Side-chain replacements in an antibody Fv against a molybdopterin synthase sulfur carrier subunit

The target, the molybdopterin synthase sulfur carrier subunit from a Saprospirales bacterium: MINIKYFGIAKEIVGNDVAFIESSTISVADLRQRMNEQYKAFKQIKGYMVAVNQEYAIDSQIINADDEVAIIPPVSGG

The starting Fv: VH: QVQLVQSGAEVKKPGASVKVSCKASGYTFTSTYIHWVRQAPGQGLEWMGYIRPSKGKTKYNEKFRGKATMTSDTSASTAYMELSSLRSDDTAVYYCARRRFFEFELDYWGQGTTVTVSS VL: DIVMTQSPSTLSASVGDRVTITCKASQSVSILFAWYQQKPGKAPKLLISDDNTLHSGVPSRFSGSGSGTEFTLTISSLQPDDFATYFCQQLFSYPWTFGQGTKLEIK

Modelled complex:
Amino acid sequence: MINIKYFGIAKEIVGNDVAFIESSTISVADLRQRMNEQYKAFKQIKGYMVAVNQEYAIDSQIINADDEVAIIPPVSGG
Amino acid sequence: QVQLVQSGAEVKKPGASVKVSCKASGYTFTSTYIHWVRQAPGQGLEWMGYIRPSKGKTKYNEKFRGKATMTSDTSASTAYMELSSLRSDDTAVYYCARRRFFEFELDYWGQGTTVTVSS
Amino acid sequence: DIVMTQSPSTLSASVGDRVTITCKASQSVSILFAWYQQKPGKAPKLLISDDNTLHSGVPSRFSGSGSGTEFTLTISSLQPDDFATYFCQQLFSYPWTFGQGTKLEIK
């Protein structure tokens, strides 16, 4: 299982600060797609960041079951 | 209860090295990171880096690369920081602090270890 | 590196006062920041983290506000135990950086 922690507005959209994915691996790109499909409000948050093990990840990066995954609200322009 | 207990104060001469220990108790040591923060006399706080004991992964503030070496012993629930080639401007209090997995903040700190470098 | 600038550097106040300490980041840090209290000879103690969340066991007279580039720590009614130095910290980007500190002194 892959554990995900949500911060700020992302936590409010999910309705929880933690979620689980029943997969041993997933790409960051596929994680984004899955969240955007499950929660329509995520499509409206442009530029939320995915951190893997406290480093901001690129979409091609693979997430493993023992990784720390954080969904962080975007860097606001205002 | 979560506790981080650091080794005692050290007085060293320039050019020597020192190894500060940070023993964790009251939680699972391998489920966290240990960060190191220094505070020079009358100064603010400076982040030095971290170790992830479960994997031995380290990250250093570039200012301290080559000066500090962070290690851990998971069987002893202890993190270490060694400072090499000590200079008088390395005189400071050195803190260890815990970061939980999936969190960003440093929620528990050791009591600090004063390292004094004088000729 | 992200520079965290606190104001004021020193604040004199009396018991019962409402006090405010401000921290400015040189670029946005989103909601990833923290406030710490440090008493002489002691380690820093976490007060507030991420999205202005009060740490467990911290009195409710402490509160935080702000996001992005400007953050505020407020003590609604100052108590004798609150005279200390306060530091902000950004947790957004390595190297992590702290504000220079605000010393809160008895008037």
């Amino acid at each position: 299982m892959i554990n995900i922690k949500y911060f700020g507005i992302a936590k409010e959209i999910v309705g929880n600060d933690v979620a689980f994915i029943e997969s041993s691996t997933i790409s960051v790109a596929d994680l984004r797609q899955r969240m955007n499909e499950q929660y329509k409000a995520f499509k409206q948050i442009k530029g939320y960041m995915v951190a893997v093990n406290q480093e901001y990840a690129i979409d091609s990066q693979i997430i493993n079951a023992d990784d720390e995954v954080a969904i962080i609200p975007p860097v606001s322009g205002g | 209860q979560v506790q981080l207990v650091q080794s005692g104060a050290e007085v060293k001469k320039p050019g020597a090295s020192v190894k500060v220990s940070c023993k964790a108790s009251g939680y699972t040591f391998t489920s966290t990171y240990i960060h190191w923060v220094r505070q020079a006399p009358g100064q603010g706080l400076e982040w030095m880096g971290y170790i992830r004991p479960s994997k031995g992964k380290t990250k250093y503030n570039e200012k301290f690369r080559g000066k500090a070496t962070m290690t851990s012993d998971t069987s002893a629930s202890t993190a270490y920081m060694e400072l090499s080639s000590l200079r008088s401007d390395d005189t400071a209090v050195y803190y260890c602090a815990r970061r939980r997995f999936f969190e960003f903040e440093l929620d528990y700190w050791g009591q600090g270890t004063t390292v004094t470098v004088s000729s | 590196d992200i520079v965290m600038t606190q104001s004021p550097s020193t604040l004199s106040a009396s018991v019962g006062d409402r006090v405010t300490i401000t921290c400015k980041a040189s670029q946005s840090v989103s909601i990833l920041f923290a406030w710490y209290q440090q008493k002489p000879g002691k380690a820093p103690k976490l007060l507030i983290s991420d999205d202005n969340t009060l740490h467990s066991g911290v009195p409710s007279r402490f509160s935080g506000s702000g996001s992005g580039t400007e953050f505020t720590l407020t003590i609604s009614s100052l108590q004798p135990d609150d005279f200390a130095t306060y530091f902000c910290q950004q947790l957004f980007s390595y190297p992590w950086t702290f504000g220079q500190g605000t010393k809160l002194e008895i008037k």

The site combines target strands bearing N3, K5, F7, M49, A70 and I72 with loops bearing Q54, E55, Y56, D66, E68 and P73. In the starting design, basic VH residues meet the acidic side chains, while CDR-H3 and the VL loops cover the nonpolar surface. Binder residues are marked VH or VL and numbered sequentially along each chain. All structures and binding outcomes here are computed predictions, and none comes from an assay. The starting design is the first running best.

Q: In step 1, does binding get worse or better with VH F101V + VL F92I?

A: Far worse, most likely. VH F101 in CDR-H3 rests against target E68, and VL F92 in CDR-L3 covers target M49, Y56 and V75. Shorter, branched side chains may fail to fill these spaces, but the variant has no reliable modelled placement, and neither replacement can be blamed alone.

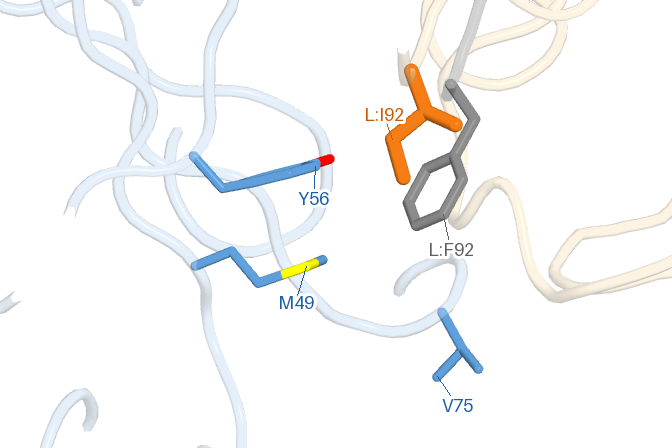
VL F92I is shown with the old side chain in gray, the new one in orange, and target M49, Y56 and V75 in blue. In every panel, a dashed line is a polar contact in that particular model; some don't hold up in repeat predictions, and the text doesn't count them.

Q: In step 2, would VL F92Y bind better or worse than the running best?

A: Worse, by prediction. Tyrosine keeps the ring but adds a hydroxyl, which may be awkward to accommodate near target M49 and V75. The new contacts are too uncertain to confirm this.

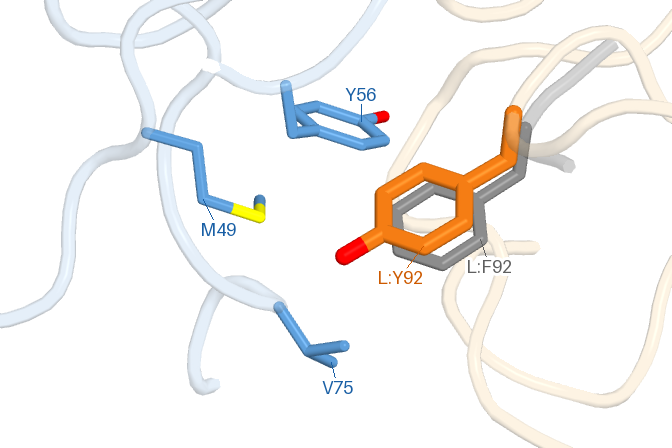
VL F92Y is shown with target M49, Y56 and V75.

Q: In step 3, should VH F102G + VL S28D be considered a gain-of-binding variant?

A: No, it is predicted to lose binding. VH F102 lies against target N3, K5 and E68, with a backbone hydrogen bond to E68, whereas VL S28 only grazes target V75. Glycine removes the side chain and may loosen CDR-H3, making it the likelier cause, though the pair is not separated and its bound geometry is unclear.

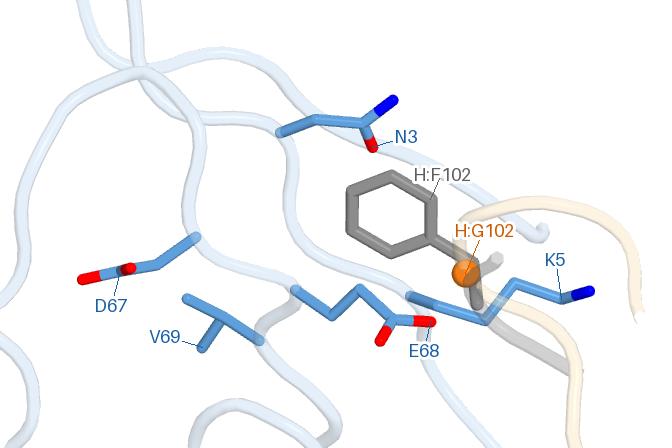
VH F102G is shown with target N3, K5, D67, E68 and V69.

Q: In step 4, does VL F92M compromise recognition of the target?

A: Yes, predicted recognition is compromised. Methionine is nonpolar but flexible, and may match target M49, Y56 and V75 less well than a flat ring does. No dependable model of its contacts emerges.

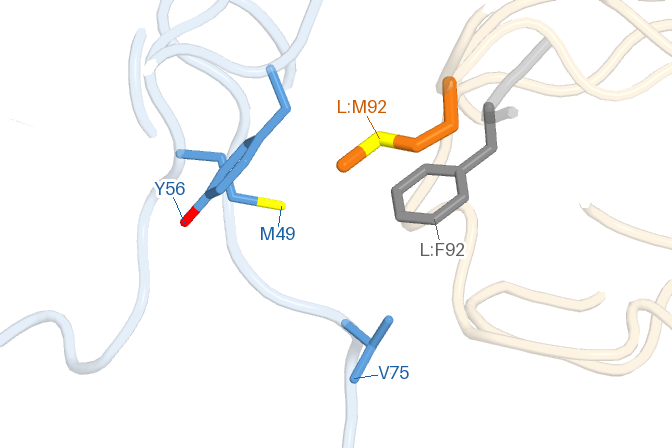
VL F92M is shown with target M49, Y56 and V75.

Q: In step 5, does binding get worse or better with VH F104V?

A: Far worse, the prediction says. VH F104 in CDR-H3 sits among target F7, Q54, A70 and I72. The variant cannot be placed with confidence, but valine is probably too short to span this largely nonpolar patch.

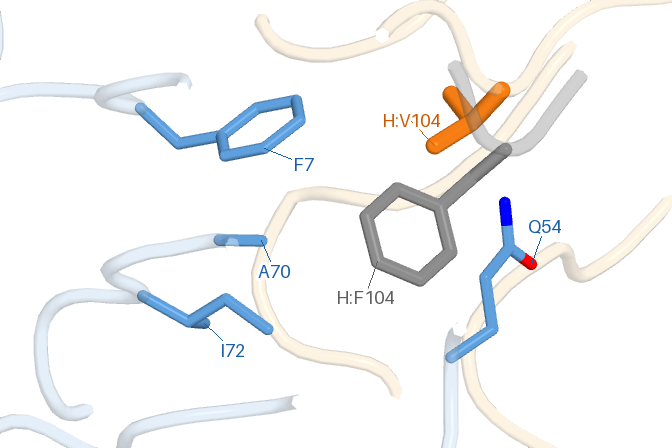
VH F104V is shown with target F7, Q54, A70 and I72.

Q: In step 6, would VL S30I + VL Y94L bind better or worse than the running best?

A: It is expected to bind far worse. VL S30 in CDR-L1 hydrogen bonds to the backbone of target P73, and VL Y94 in CDR-L3 leans on target Q54. An isoleucine side chain cannot make that bond, and leucine lacks the ring. Either loss could matter, and the new arrangement is unresolved. The starting design remains the running best.

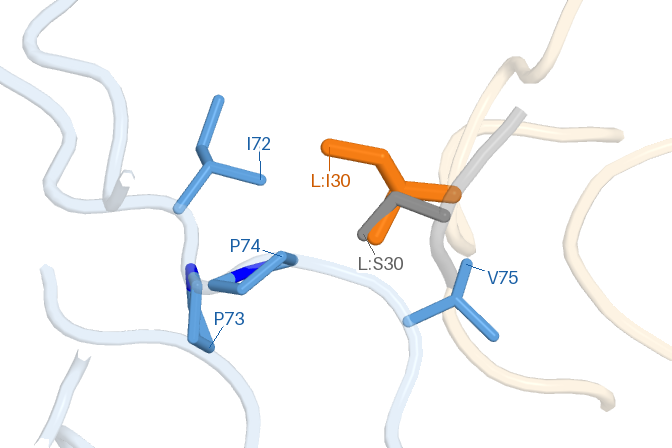
VL S30I is shown with target I72, P73, P74 and V75.

Q: In step 7, should VH F102L be considered a gain-of-binding variant?

A: Yes, it gains predicted binding and becomes the running best. Leucine keeps the packing against target N3, K5 and E68 and the backbone bond to E68, and it also reaches target V18. Nearby, VH F101 now meets target N3 and D67. VL L32 picks up target F7, while VL I31 leaves target P73. The smaller nonpolar side chain may let the loop settle more closely against the strands.

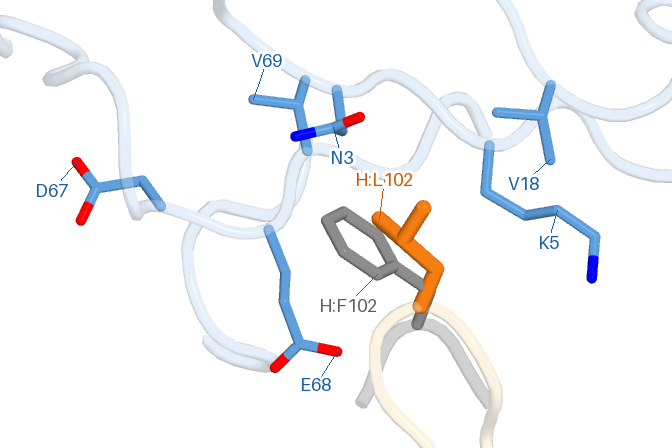
VH F102L is shown with target N3, K5, V18, D67, E68 and V69.

Q: In step 8, does VH L102K + VH F104Y compromise recognition?

A: Yes, severely, according to the prediction. VH K102 gains a hydrogen bond to target N3 but stops packing against target K5 and V18, and VH F101 loses target N3 and D67. VH Y104 retains target F7, Q54 and A70. Repulsion between the new lysine and target K5 is plausible, as is a cost for burying the tyrosine hydroxyl, but the pair cannot distinguish them.

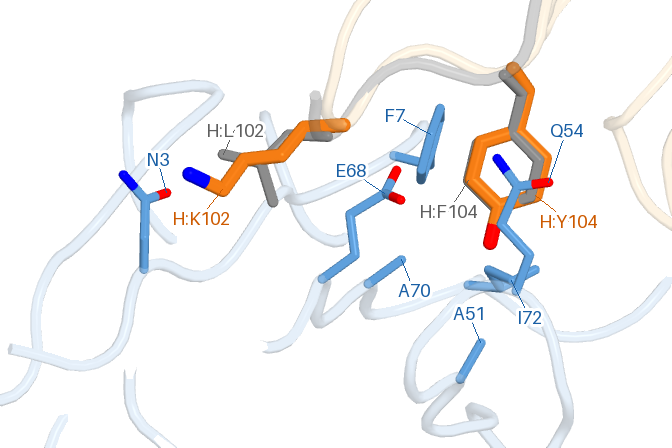
VH L102K + VH F104Y is shown with target N3, F7, Q54, E68, A70 and I72.

Q: In step 9, does binding get worse or better with VH Y50R + VL I31V?

A: Better, most likely, and both replacements are carried forward. Local contacts explain little: VH position 50 in CDR-H2 only brushes target N53 before and after, and VL position 31 in CDR-L1 stays against target F7. Elsewhere, VL D51 gains a salt bridge to target K11, VH K59 and VL Y94 pack against target E55, and VH L102 loses target V18. The interface may shift a little, and arginine may suit the acidic surroundings, but neither replacement earns the credit alone.

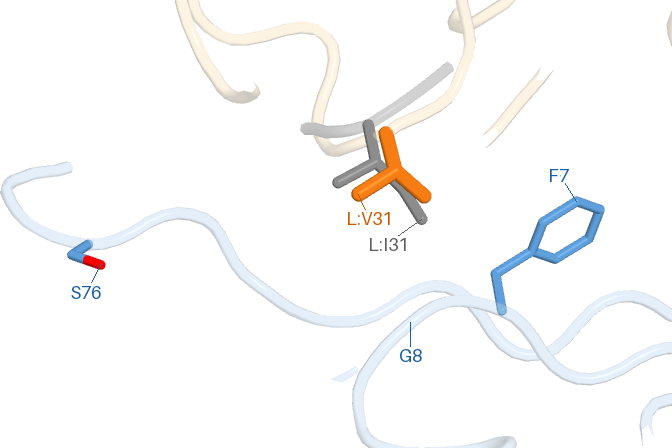
VL I31V is shown with target F7, G8 and S76.

Q: In step 10, would VL Y94H bind better or worse than the running best?

A: Better, by prediction, so it joins the running best. The tyrosine hydrogen bonds to target Q54 and lies against both Q54 and E55. Histidine keeps the Q54 packing and hydrogen bonds to E55 instead. VL F92 also gains target I72, while VH K59 loses its packing against target E55. A compact polar ring may be better placed to donate a bond to this carboxylate.

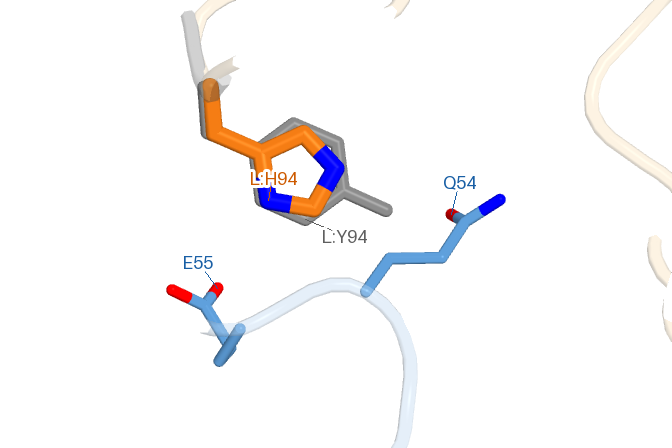
VL Y94H is shown with target Q54 and E55.

Q: In step 11, should VL F92Y, now made in this running best, be considered a gain-of-binding variant?

A: No, predicted binding is about the same, and phenylalanine stays. Tyrosine keeps the packing against target M49 and Y56 and the backbone bond to Y56, but loses target I72. Since the same replacement fares worse in step 2, tolerance of the hydroxyl seems to depend on the rest of the interface.

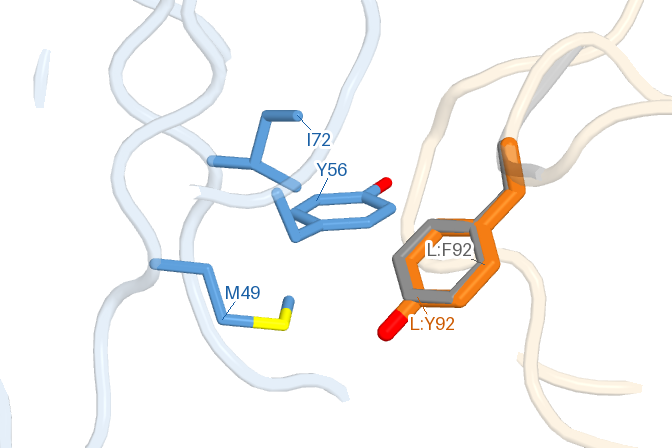
VL F92Y is shown with target M49, Y56 and I72.

Q: In step 12, does VH L102Q compromise recognition?

A: Yes, modelled recognition suffers. In the running best, leucine again touches target V18, along with N3, K5 and E68. Glutamine loses V18 while adding hydrogen bonds to target N3, K5 and V69. Those bonds may not repay the cost of taking an amide out of water and giving up nonpolar contact.

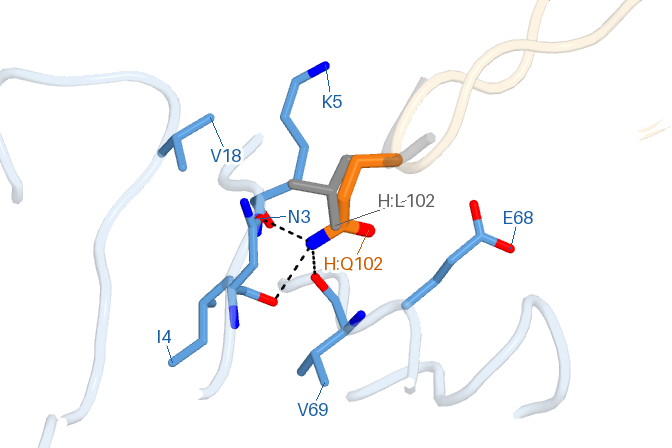
VH L102Q is shown with target N3, I4, K5, V18, E68 and V69.

Q: In step 13, does binding get worse or better with VH L102A?

A: Worse, most likely. Alanine keeps the backbone bond to target E68 but none of leucine's packing, and the salt bridge from VL D51 to target K11 also disappears. This suggests that the position contributes through side-chain bulk as well as through its backbone.

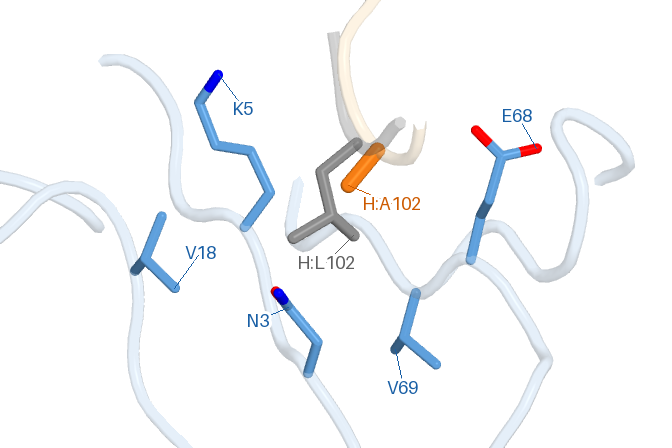
VH L102A is shown with target N3, K5, V18, E68 and V69.

Q: In step 14, would VH Y33R bind better or worse than the running best?

A: Neither; it is computed to be about the same, and tyrosine stays. VH Y33 in CDR-H1 both hydrogen bonds to and rests on target E68. Arginine substitutes a salt bridge, while VH L102 loses contact with target K5. The trade appears even, perhaps because VH R99 already pairs with that glutamate.

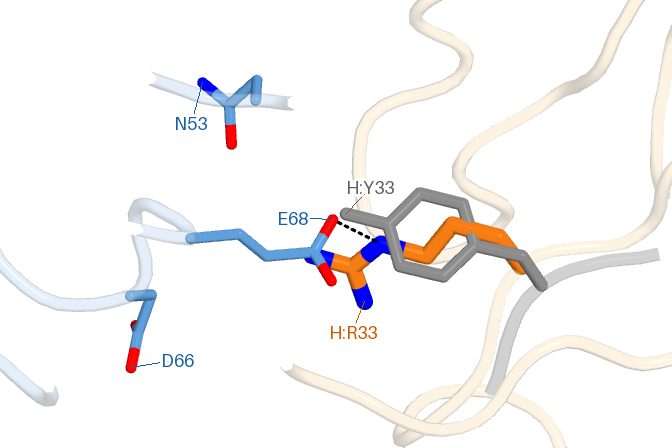
VH Y33R is shown with target N53, D66 and E68.

Q: In step 15, should VH R52N + VL W96T be considered a gain-of-binding variant?

A: No, it loses predicted binding and is not kept. VH R52 in CDR-H2 hydrogen bonds to the backbone of target D66, and VL W96 in CDR-L3 presses against target Q54. Neither shorter replacement holds a lasting contact, and VL H94 loses target Q54 and E55, perhaps for want of support from the tryptophan. New contacts from VH K59 to target E55 and from VH E103 to target K5 and Q54 apparently do not compensate. Each replacement's share is unknown.

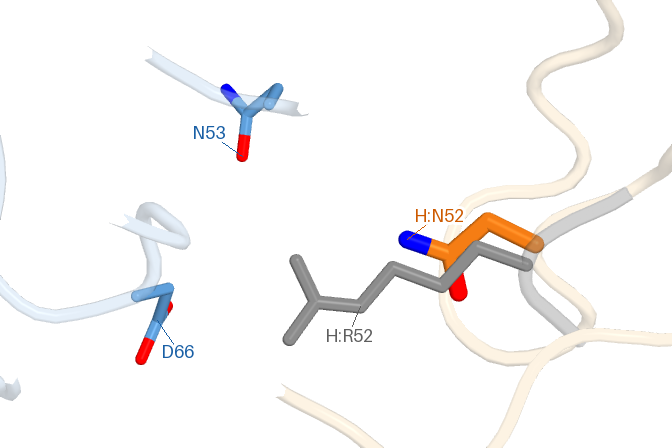
VH R52N is shown with target N53 and D66.

The overall best carries VH Y50R + VH F102L + VL I31V + VL Y94H. It is predicted to bind far better than the start, and its interface is modelled with confidence.

Its sequence: VH: QVQLVQSGAEVKKPGASVKVSCKASGYTFTSTYIHWVRQAPGQGLEWMGRIRPSKGKTKYNEKFRGKATMTSDTSASTAYMELSSLRSDDTAVYYCARRRFLEFELDYWGQGTTVTVSS VL: DIVMTQSPSTLSASVGDRVTITCKASQSVSVLFAWYQQKPGKAPKLLISDDNTLHSGVPSRFSGSGSGTEFTLTISSLQPDDFATYFCQQLFSHPWTFGQGTKLEIK

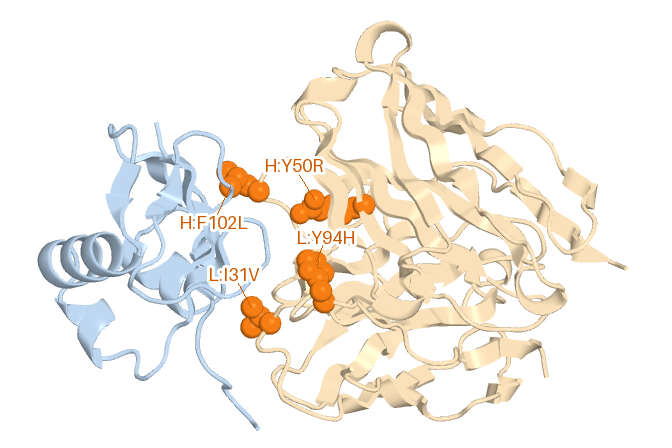
The final complex is shown with the target in pale blue, the binder in pale orange, and side chains that differ from the start as orange spheres.

The predictions favor a nonpolar core with well-matched shapes. VH 104 does best as phenylalanine against target F7, Q54 and A70. VH 102 does best as leucine beside target N3, K5 and V18, ahead of the larger phenylalanine, the smaller alanine and the polar glutamine. VL 92 favors an aromatic ring against target M49 and Y56, with phenylalanine more dependable than tyrosine.

Around that core, the favored design supplies polar partners. VH K55, K59 and R99 pair with target D66, E55 and E68, while VH E103 and VL D51 pair with target K5 and K11, and histidine at VL 94 engages target Q54 and E55. VH R50 and VL V31 are supported only together, and the case for keeping VH R52, VL S30 and VL W96 also rests on paired replacements. The predictions argue against shrinking VH 104, removing the ring at VL 92, or making VH 102 tiny or polar. An added hydrogen bond or salt bridge does not by itself promise better predicted binding when packing is given up for it.